# A nanobody against a Mycobacterium DNA-binding protein

The target is a DNA-binding protein from Mycobacterium: MVAVLREVTAAPFANVRVDPAVTMSLLQRAAKDQATLVISYLDAAGVATQRVVAPITLRGGQLVAFDSSSGRLRDFAIHRITSVVSAHDR

The starting nanobody, numbered sequentially rather than by an antibody scheme: QVQLQESGGGLVQAGDSLRLSCTTSGSTSSINEIGWFRQAPGEEREFGASISRGGDAGYADSVKGRFTISRDNAKNTVYLQMNSLKAEDTAVYYCAAFLDDPSDVPDTGRYWGQGTQVTVSS

A model of the two together, with the target as the first chain:
Amino acid sequence: MVAVLREVTAAPFANVRVDPAVTMSLLQRAAKDQATLVISYLDAAGVATQRVVAPITLRGGQLVAFDSSSGRLRDFAIHRITSVVSAHDR
Amino acid sequence: QVQLQESGGGLVQAGDSLRLSCTTSGSTSSINEIGWFRQAPGEEREFGASISRGGDAGYADSVKGRFTISRDNAKNTVYLQMNSLKAEDTAVYYCAAFLDDPSDVPDTGRYWGQGTQVTVSS
């Protein structure tokens, strides 16, 4: 099923999977707008975690972002990002 | 807030070395990581190197072995030593500071310098 497209700052994520092309667009927009996101990430060991990230730049299928959880800039493989929601919905 | 100022850019020949400086001021104790990014005309901004509060460095593959990032905490300054420069290193180099906001909602502060031009002629 094709996931429903949502704006990064839109209402809380519903039970849909995000299309990879939509994920790319959301990350690019967040980098341009300097927005903070919550992502679900499947690491190389197969462990899924949620991370609060500030997307900075995208290149070659990789996202460079500041990861609040680690306090570090990290390189994330975009194909391992399984969901994206805005962190600023307060 | 955090302010950043880059310096040390200029025109050099291929094979030369150049050292960039990024001096930070303001709420500098809250900075978790400082990074150097670069942008050539018509290109997207590209990660170069970063250094954590604890001194751990990271590098993009395109600069690994040629660039070294370091810090002098007493001077609130991060350096990028660029060796064996190539024409493809020509870009505006930006430093940026990244902070985790300790407020009720986690937020990431990111602050950019104005950039310094590095031009490498062949």

All structures and outcomes here are computed predictions, and none has been measured in an experiment.

## The CDR1 and CDR2 contacts with target Arg72

Judge the E33D variant: does predicted binding drop from that of the starting design, which serves as the reference? Yes, it drops sharply. In CDR1, the binder's Glu33 lies against target Arg72 and Leu73, forming a salt bridge with the first and a hydrogen bond to the backbone of the second. With aspartate there, the binder cannot be placed reliably. The charge is the same but the side chain is one carbon shorter, which suggests that reach matters.

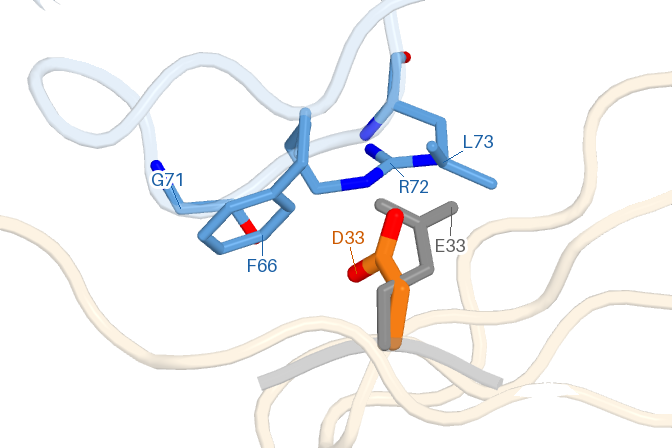
E33D overlaid on the reference pose, with the old side chain in gray, the new one in orange and target residues, including Arg72 and Leu73, in blue. Only one of the repeated predictions is pictured each time, with dashes for its possible hydrogen bonds; the text goes by what most predictions agree on, which may be fewer bonds.

Is the E33V variant predicted to strengthen or weaken binding? It is predicted to weaken it greatly, and no dependable complex emerges. Valine is short and nonpolar, so it can supply neither the salt bridge to target Arg72 nor the hydrogen bond to Leu73. Hydrophobic surface alone appears to be a poor exchange for them.

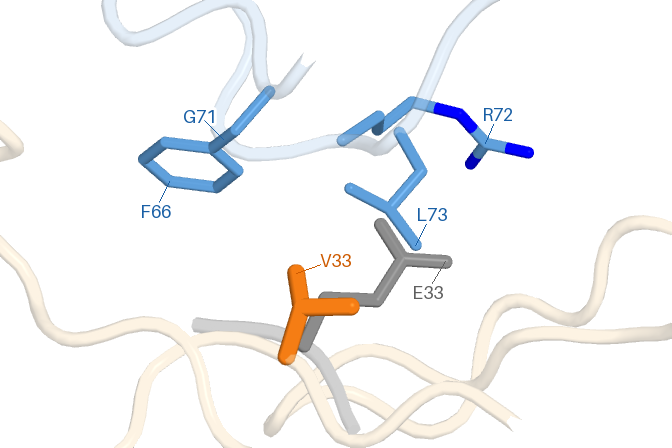
E33V beside target Phe66, Arg72 and Leu73.

Does S52F compromise predicted binding relative to the reference? Yes, severely. The binder's Ser52, in CDR2, rests against target Arg72, whereas the variant has no well-defined binding position. A phenyl ring probably crowds the arginine, which also engages binder Glu33 and Asp56.

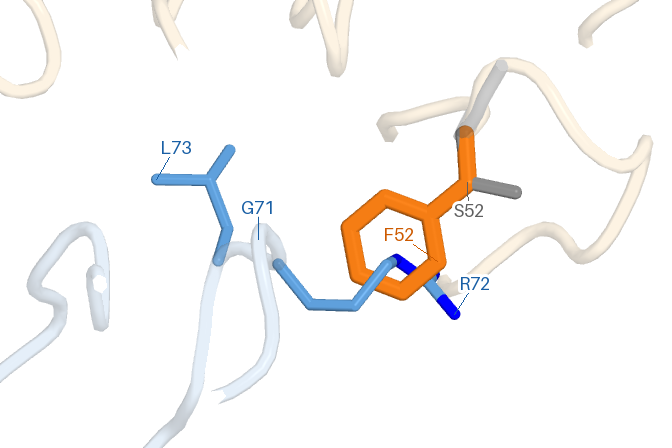
S52F overlaid on the reference pose, with target Gly71, Arg72 and Leu73.

## CDR3 and the surface around target Phe66

Judge the L99K variant: does predicted binding drop? No, it holds steady, and the reference is kept. The binder's Leu99 only grazes target Phe66, and lysine does the same. So marginal a contact may explain why a charged side chain can stand in for a hydrophobic one.

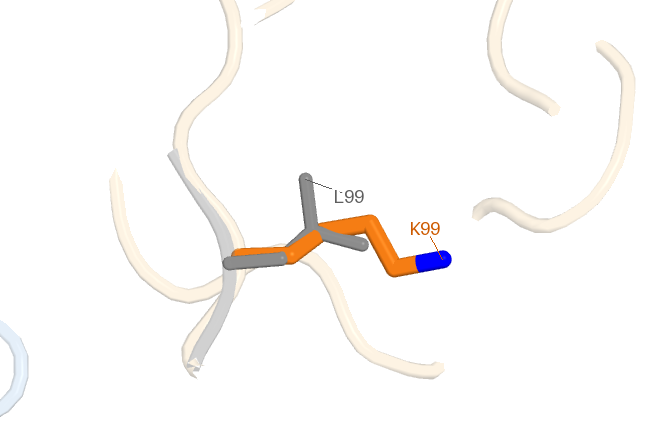
L99K, with no target residue near enough to be drawn.

Is the F98L variant predicted to strengthen or weaken binding? It is predicted to weaken it by a wide margin. The binder's Phe98 sits on a hydrophobic patch formed by target Ile56, Phe66 and Leu73, and the leucine variant yields no trustworthy structure of the complex. Leucine is also hydrophobic, so the broad aromatic ring is probably needed to span the patch.

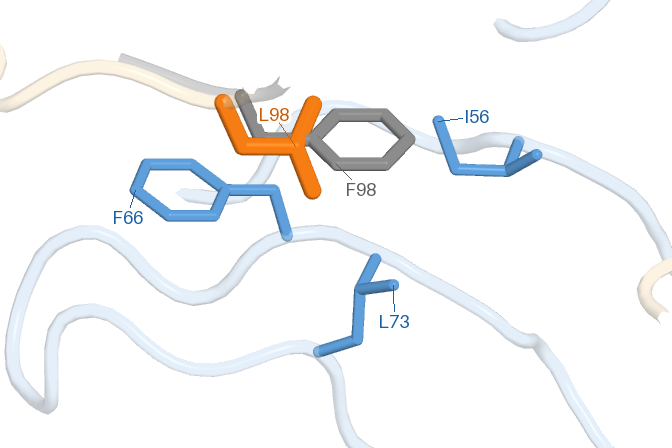
F98L among target Ile56, Phe66 and Leu73.

Does D104N compromise predicted binding relative to the reference? No, it roughly matches it and is not adopted. Neither aspartate nor asparagine at this CDR3 position keeps a lasting contact with the target, so the charge seems dispensable. Elsewhere, a backbone hydrogen bond between binder Arg45 and target Thr57 disappears at no evident cost.

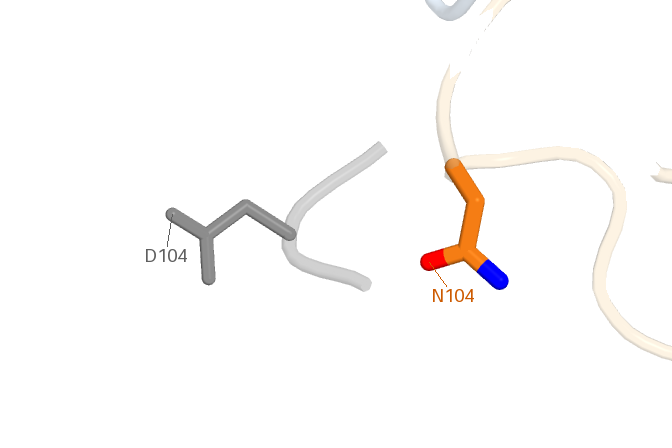
D104N, with the reference overlaid on the variant's pose and no target residue close enough to show.

Judge the R110K variant: does predicted binding drop? Yes, steeply. The binder's Arg110, in CDR3, hydrogen-bonds to the backbone of target Gln34, Ala35 and Pro55 while lying against Gln34, Ala54 and Ile56. With lysine, the binder's placement becomes uncertain. Positive charge alone seems insufficient, probably because a single amino group cannot reproduce the spread of donors on arginine's flat guanidinium group.

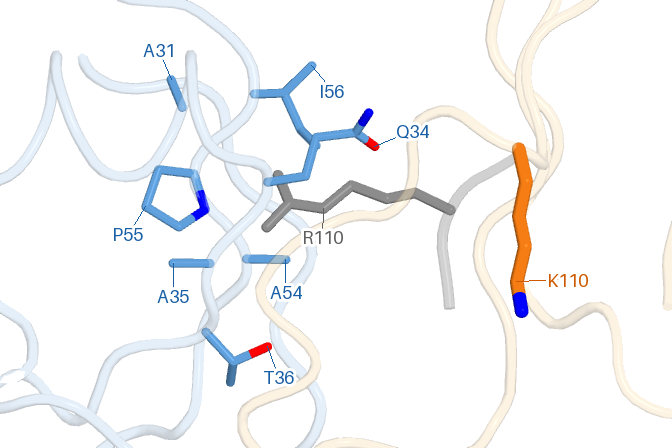
R110K overlaid on the reference pose, with target Gln34, Ala35, Pro55 and Ile56.

## Polar positions across the CDRs

Is the E33R variant predicted to strengthen or weaken binding? It is predicted to weaken it drastically, leaving no reliable bound arrangement. The substitution puts a positive side chain where binder Glu33 pairs with target Arg72, so repulsion is plausible. Together with the aspartate and valine variants, this suggests that the site needs both the charge and the length of glutamate.

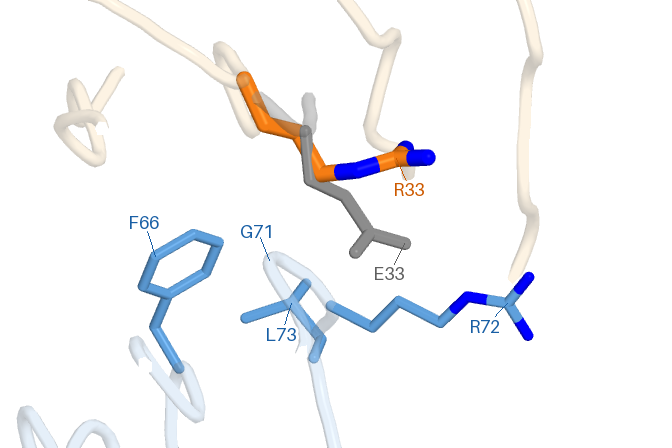
E33R next to target Gly71, Arg72 and Leu73.

Does D104Q compromise predicted binding relative to the reference? No, the two are about level, and the binder keeps Asp104. Like aspartate, glutamine here makes no consistent contact with the target. Binder Arg45 trades its backbone hydrogen bond with target Thr57 for simple packing, again with little apparent effect.

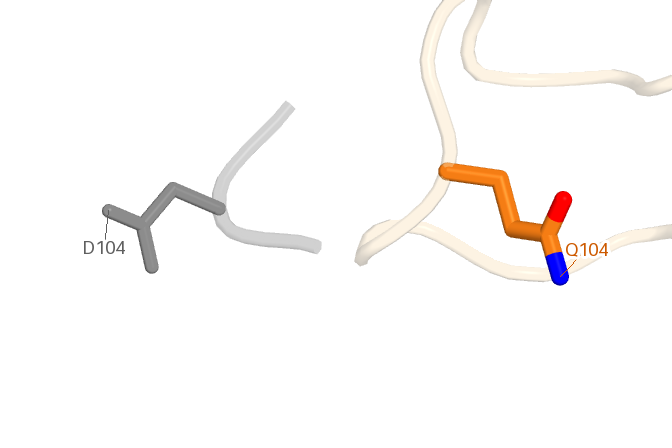
D104Q, with the reference overlaid on the variant's pose and no target residue within drawing range.

Judge the R110L variant: does predicted binding drop? Yes, it falls a long way, and the complex cannot be modelled with confidence. Leucine might suit target Ala54 and Ile56, but its side chain donates no hydrogen bonds. Losing arginine's links to the target backbone is the likely cause.

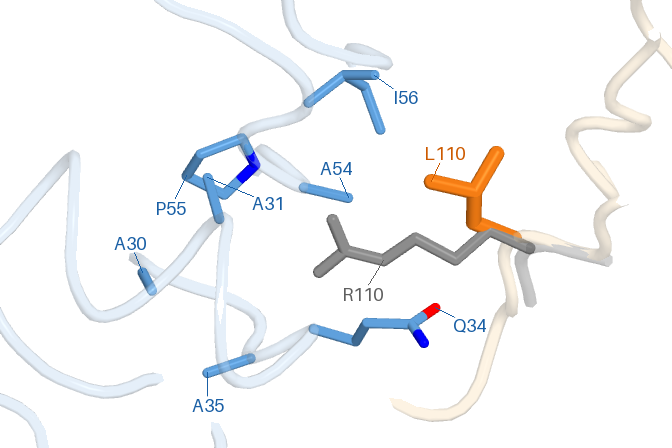
R110L overlaid on the reference pose, with target Gln34, Ala35, Ala54 and Ile56.

Is the S50Y variant predicted to strengthen or weaken binding? It is predicted to weaken it severely. The binder's Ser50, in CDR2, only brushes target Leu73, yet tyrosine leaves the binder without a convincing fit. The ring probably has no room: a residue that makes little contact may still need to be small.

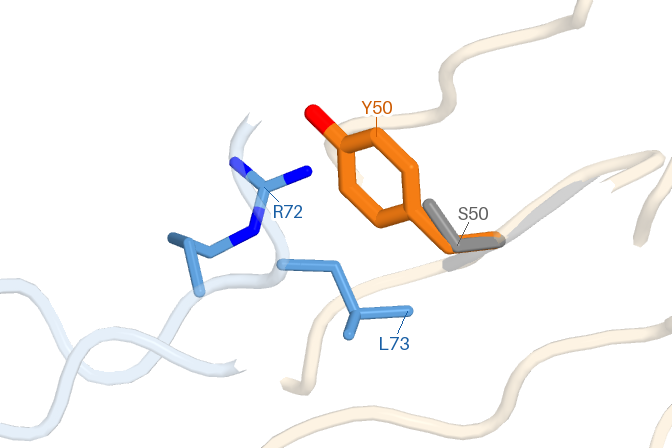
S50Y overlaid on the reference pose, with target Arg72 and Leu73.

Does D107L compromise predicted binding relative to the reference? No, it comes out about the same, so the reference stands. In CDR3, the binder's Asp107 hydrogen-bonds to target Thr36 and His88 and leans on the histidine, whereas leucine merely skims Thr36 and Val52. Binder Arg45 also shifts from a backbone hydrogen bond with target Thr57 to packing against it. The contacts do not explain why these losses cost so little.

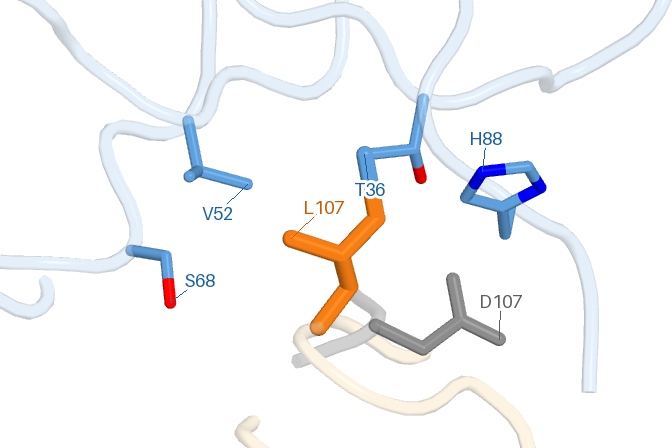
D107L with target Thr36, Val52 and His88.

Judge the R110M variant: does predicted binding drop? Yes, heavily, and no clear binding mode remains. Methionine is long and flexible like arginine but cannot donate hydrogen bonds to the backbone of target Gln34, Ala35 or Pro55. Length alone appears to serve no better than charge alone.

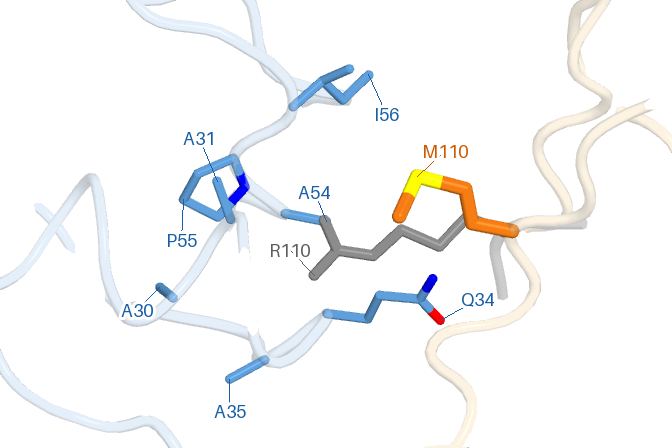
R110M near target Gln34, Ala35, Pro55 and Ile56.

Is the S52Y variant predicted to strengthen or weaken binding? It is predicted to weaken it greatly. The contact between binder Ser52 and target Arg72 gives way to a complex too uncertain to interpret. Tyrosine has a hydroxyl, as serine does, yet it shares the fate of phenylalanine, which points to bulk as the problem.

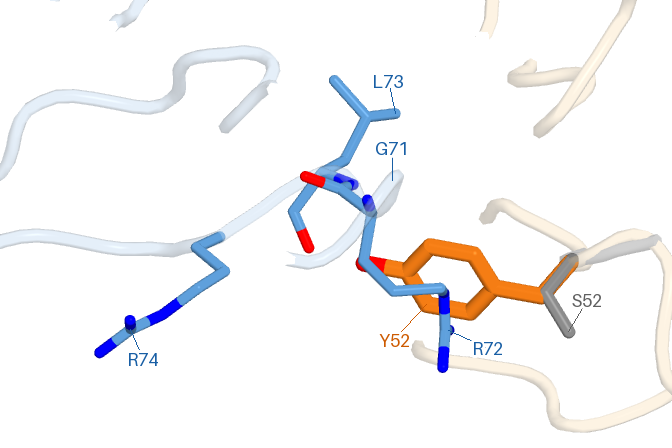
S52Y overlaid on the reference pose, with target Gly71, Arg72, Leu73 and Arg74.

## CDR3 along the target strand from Val52 to Ala54

Does T108I compromise predicted binding relative to the reference? No, it is an improvement, and this variant becomes the reference. The binder's Thr108 touches target Ala54 and Phe66; isoleucine keeps both contacts and extends to Val52 and Val53. It is branched like threonine but larger and wholly nonpolar, which probably suits this hydrophobic surface. Binder Pro106 also comes to rest on target Val52, while binder Glu33 gains contact with target Phe66 and loses its hydrogen bond to the Leu73 backbone.

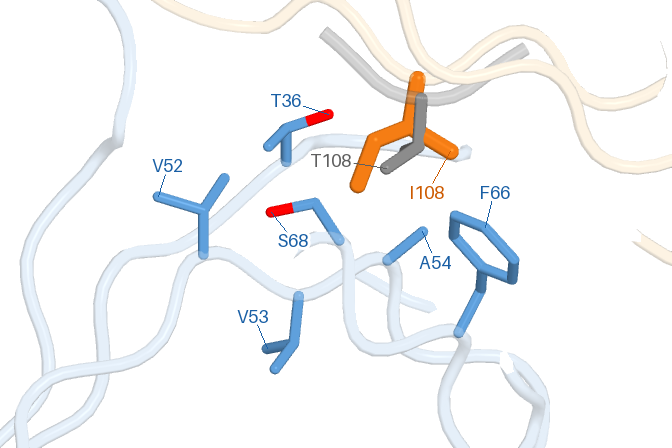
T108I with target Val52, Val53, Ala54 and Phe66.

Judge the P106Y variant, built on T108I: does predicted binding drop? No, it climbs, and the new reference carries both substitutions. Where the binder's Pro106 meets only target Val52, tyrosine also reaches Ala87 and Arg90 near the target's C terminus. The added packing plausibly explains the gain, though removing proline may also let the loop adjust.

Other contacts shift too. Binder Glu33 regains its hydrogen bond to the target's Leu73 backbone and leaves Phe66, and binder Phe37 gives up target Leu73 for Thr57. Binder Arg45 now rests against Thr57 in place of their backbone hydrogen bond.

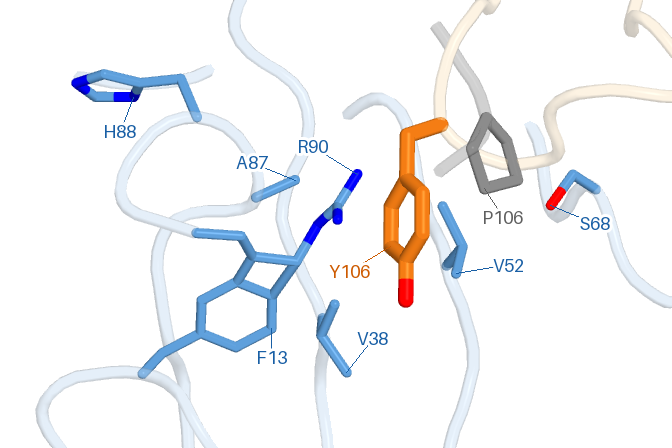
P106Y with target Val52, Ala87, His88 and Arg90.

Is R110Y, added to T108I/P106Y, predicted to strengthen or weaken binding? It is predicted to weaken it, so the binder keeps Arg110. In this reference, the arginine hydrogen-bonds to target Thr36 and to the backbone of Gln34 and Ala35, and lies against Gln34 and Ala54. Tyrosine preserves that packing and adds Ile56 but makes none of the hydrogen bonds, which probably accounts for the decline.

Changes elsewhere do not compensate: binder Ile108 picks up target Thr36 and Val52, and binder Arg45 returns from packing to a backbone hydrogen bond with target Thr57. The setback is milder than with other replacements of Arg110, but the reference differs, so tyrosine is not necessarily the better substitute.

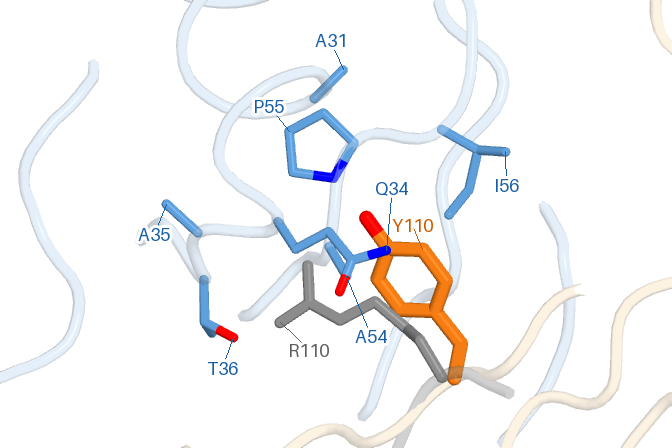
R110Y with target Gln34, Ala35, Thr36, Ala54 and Ile56.

## The whole interface

The best design overall is T108I/P106Y, predicted to bind far better than the starting nanobody: QVQLQESGGGLVQAGDSLRLSCTTSGSTSSINEIGWFRQAPGEEREFGASISRGGDAGYADSVKGRFTISRDNAKNTVYLQMNSLKAEDTAVYYCAAFLDDPSDVYDIGRYWGQGTQVTVSS

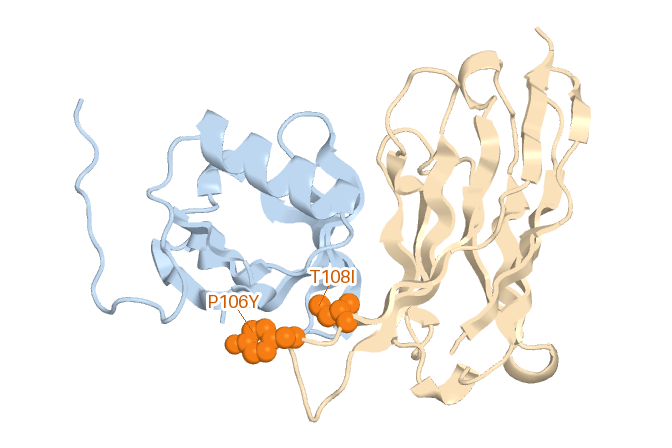
The final complex, with the target in pale blue, the binder in pale orange and the side chains introduced by T108I/P106Y as orange spheres.

The predictions favor an aromatic ring at binder position 98, covering target Ile56, Phe66 and Leu73, supported by two specific polar anchors. Glutamate at binder position 33 pairs with target Arg72, and arginine at position 110 donates hydrogen bonds to the backbone of target Gln34 and Ala35. The binder's framework residues Phe37, Arg45, Glu46, Phe47 and Trp112 also meet the target, though no variant tests them.

The predicted gains come from broader CDR3 packing: a branched hydrophobic side chain at position 108 against target Ala54 and Phe66, and a tyrosine at 106 reaching target Val52, Ala87 and Arg90. Binder positions 99, 104 and 107 tolerate the substitutions tried but gain nothing from them. The predictions argue against bulky aromatics in place of binder Ser50 or Ser52, and against even conservative replacements of Glu33, Phe98 or Arg110.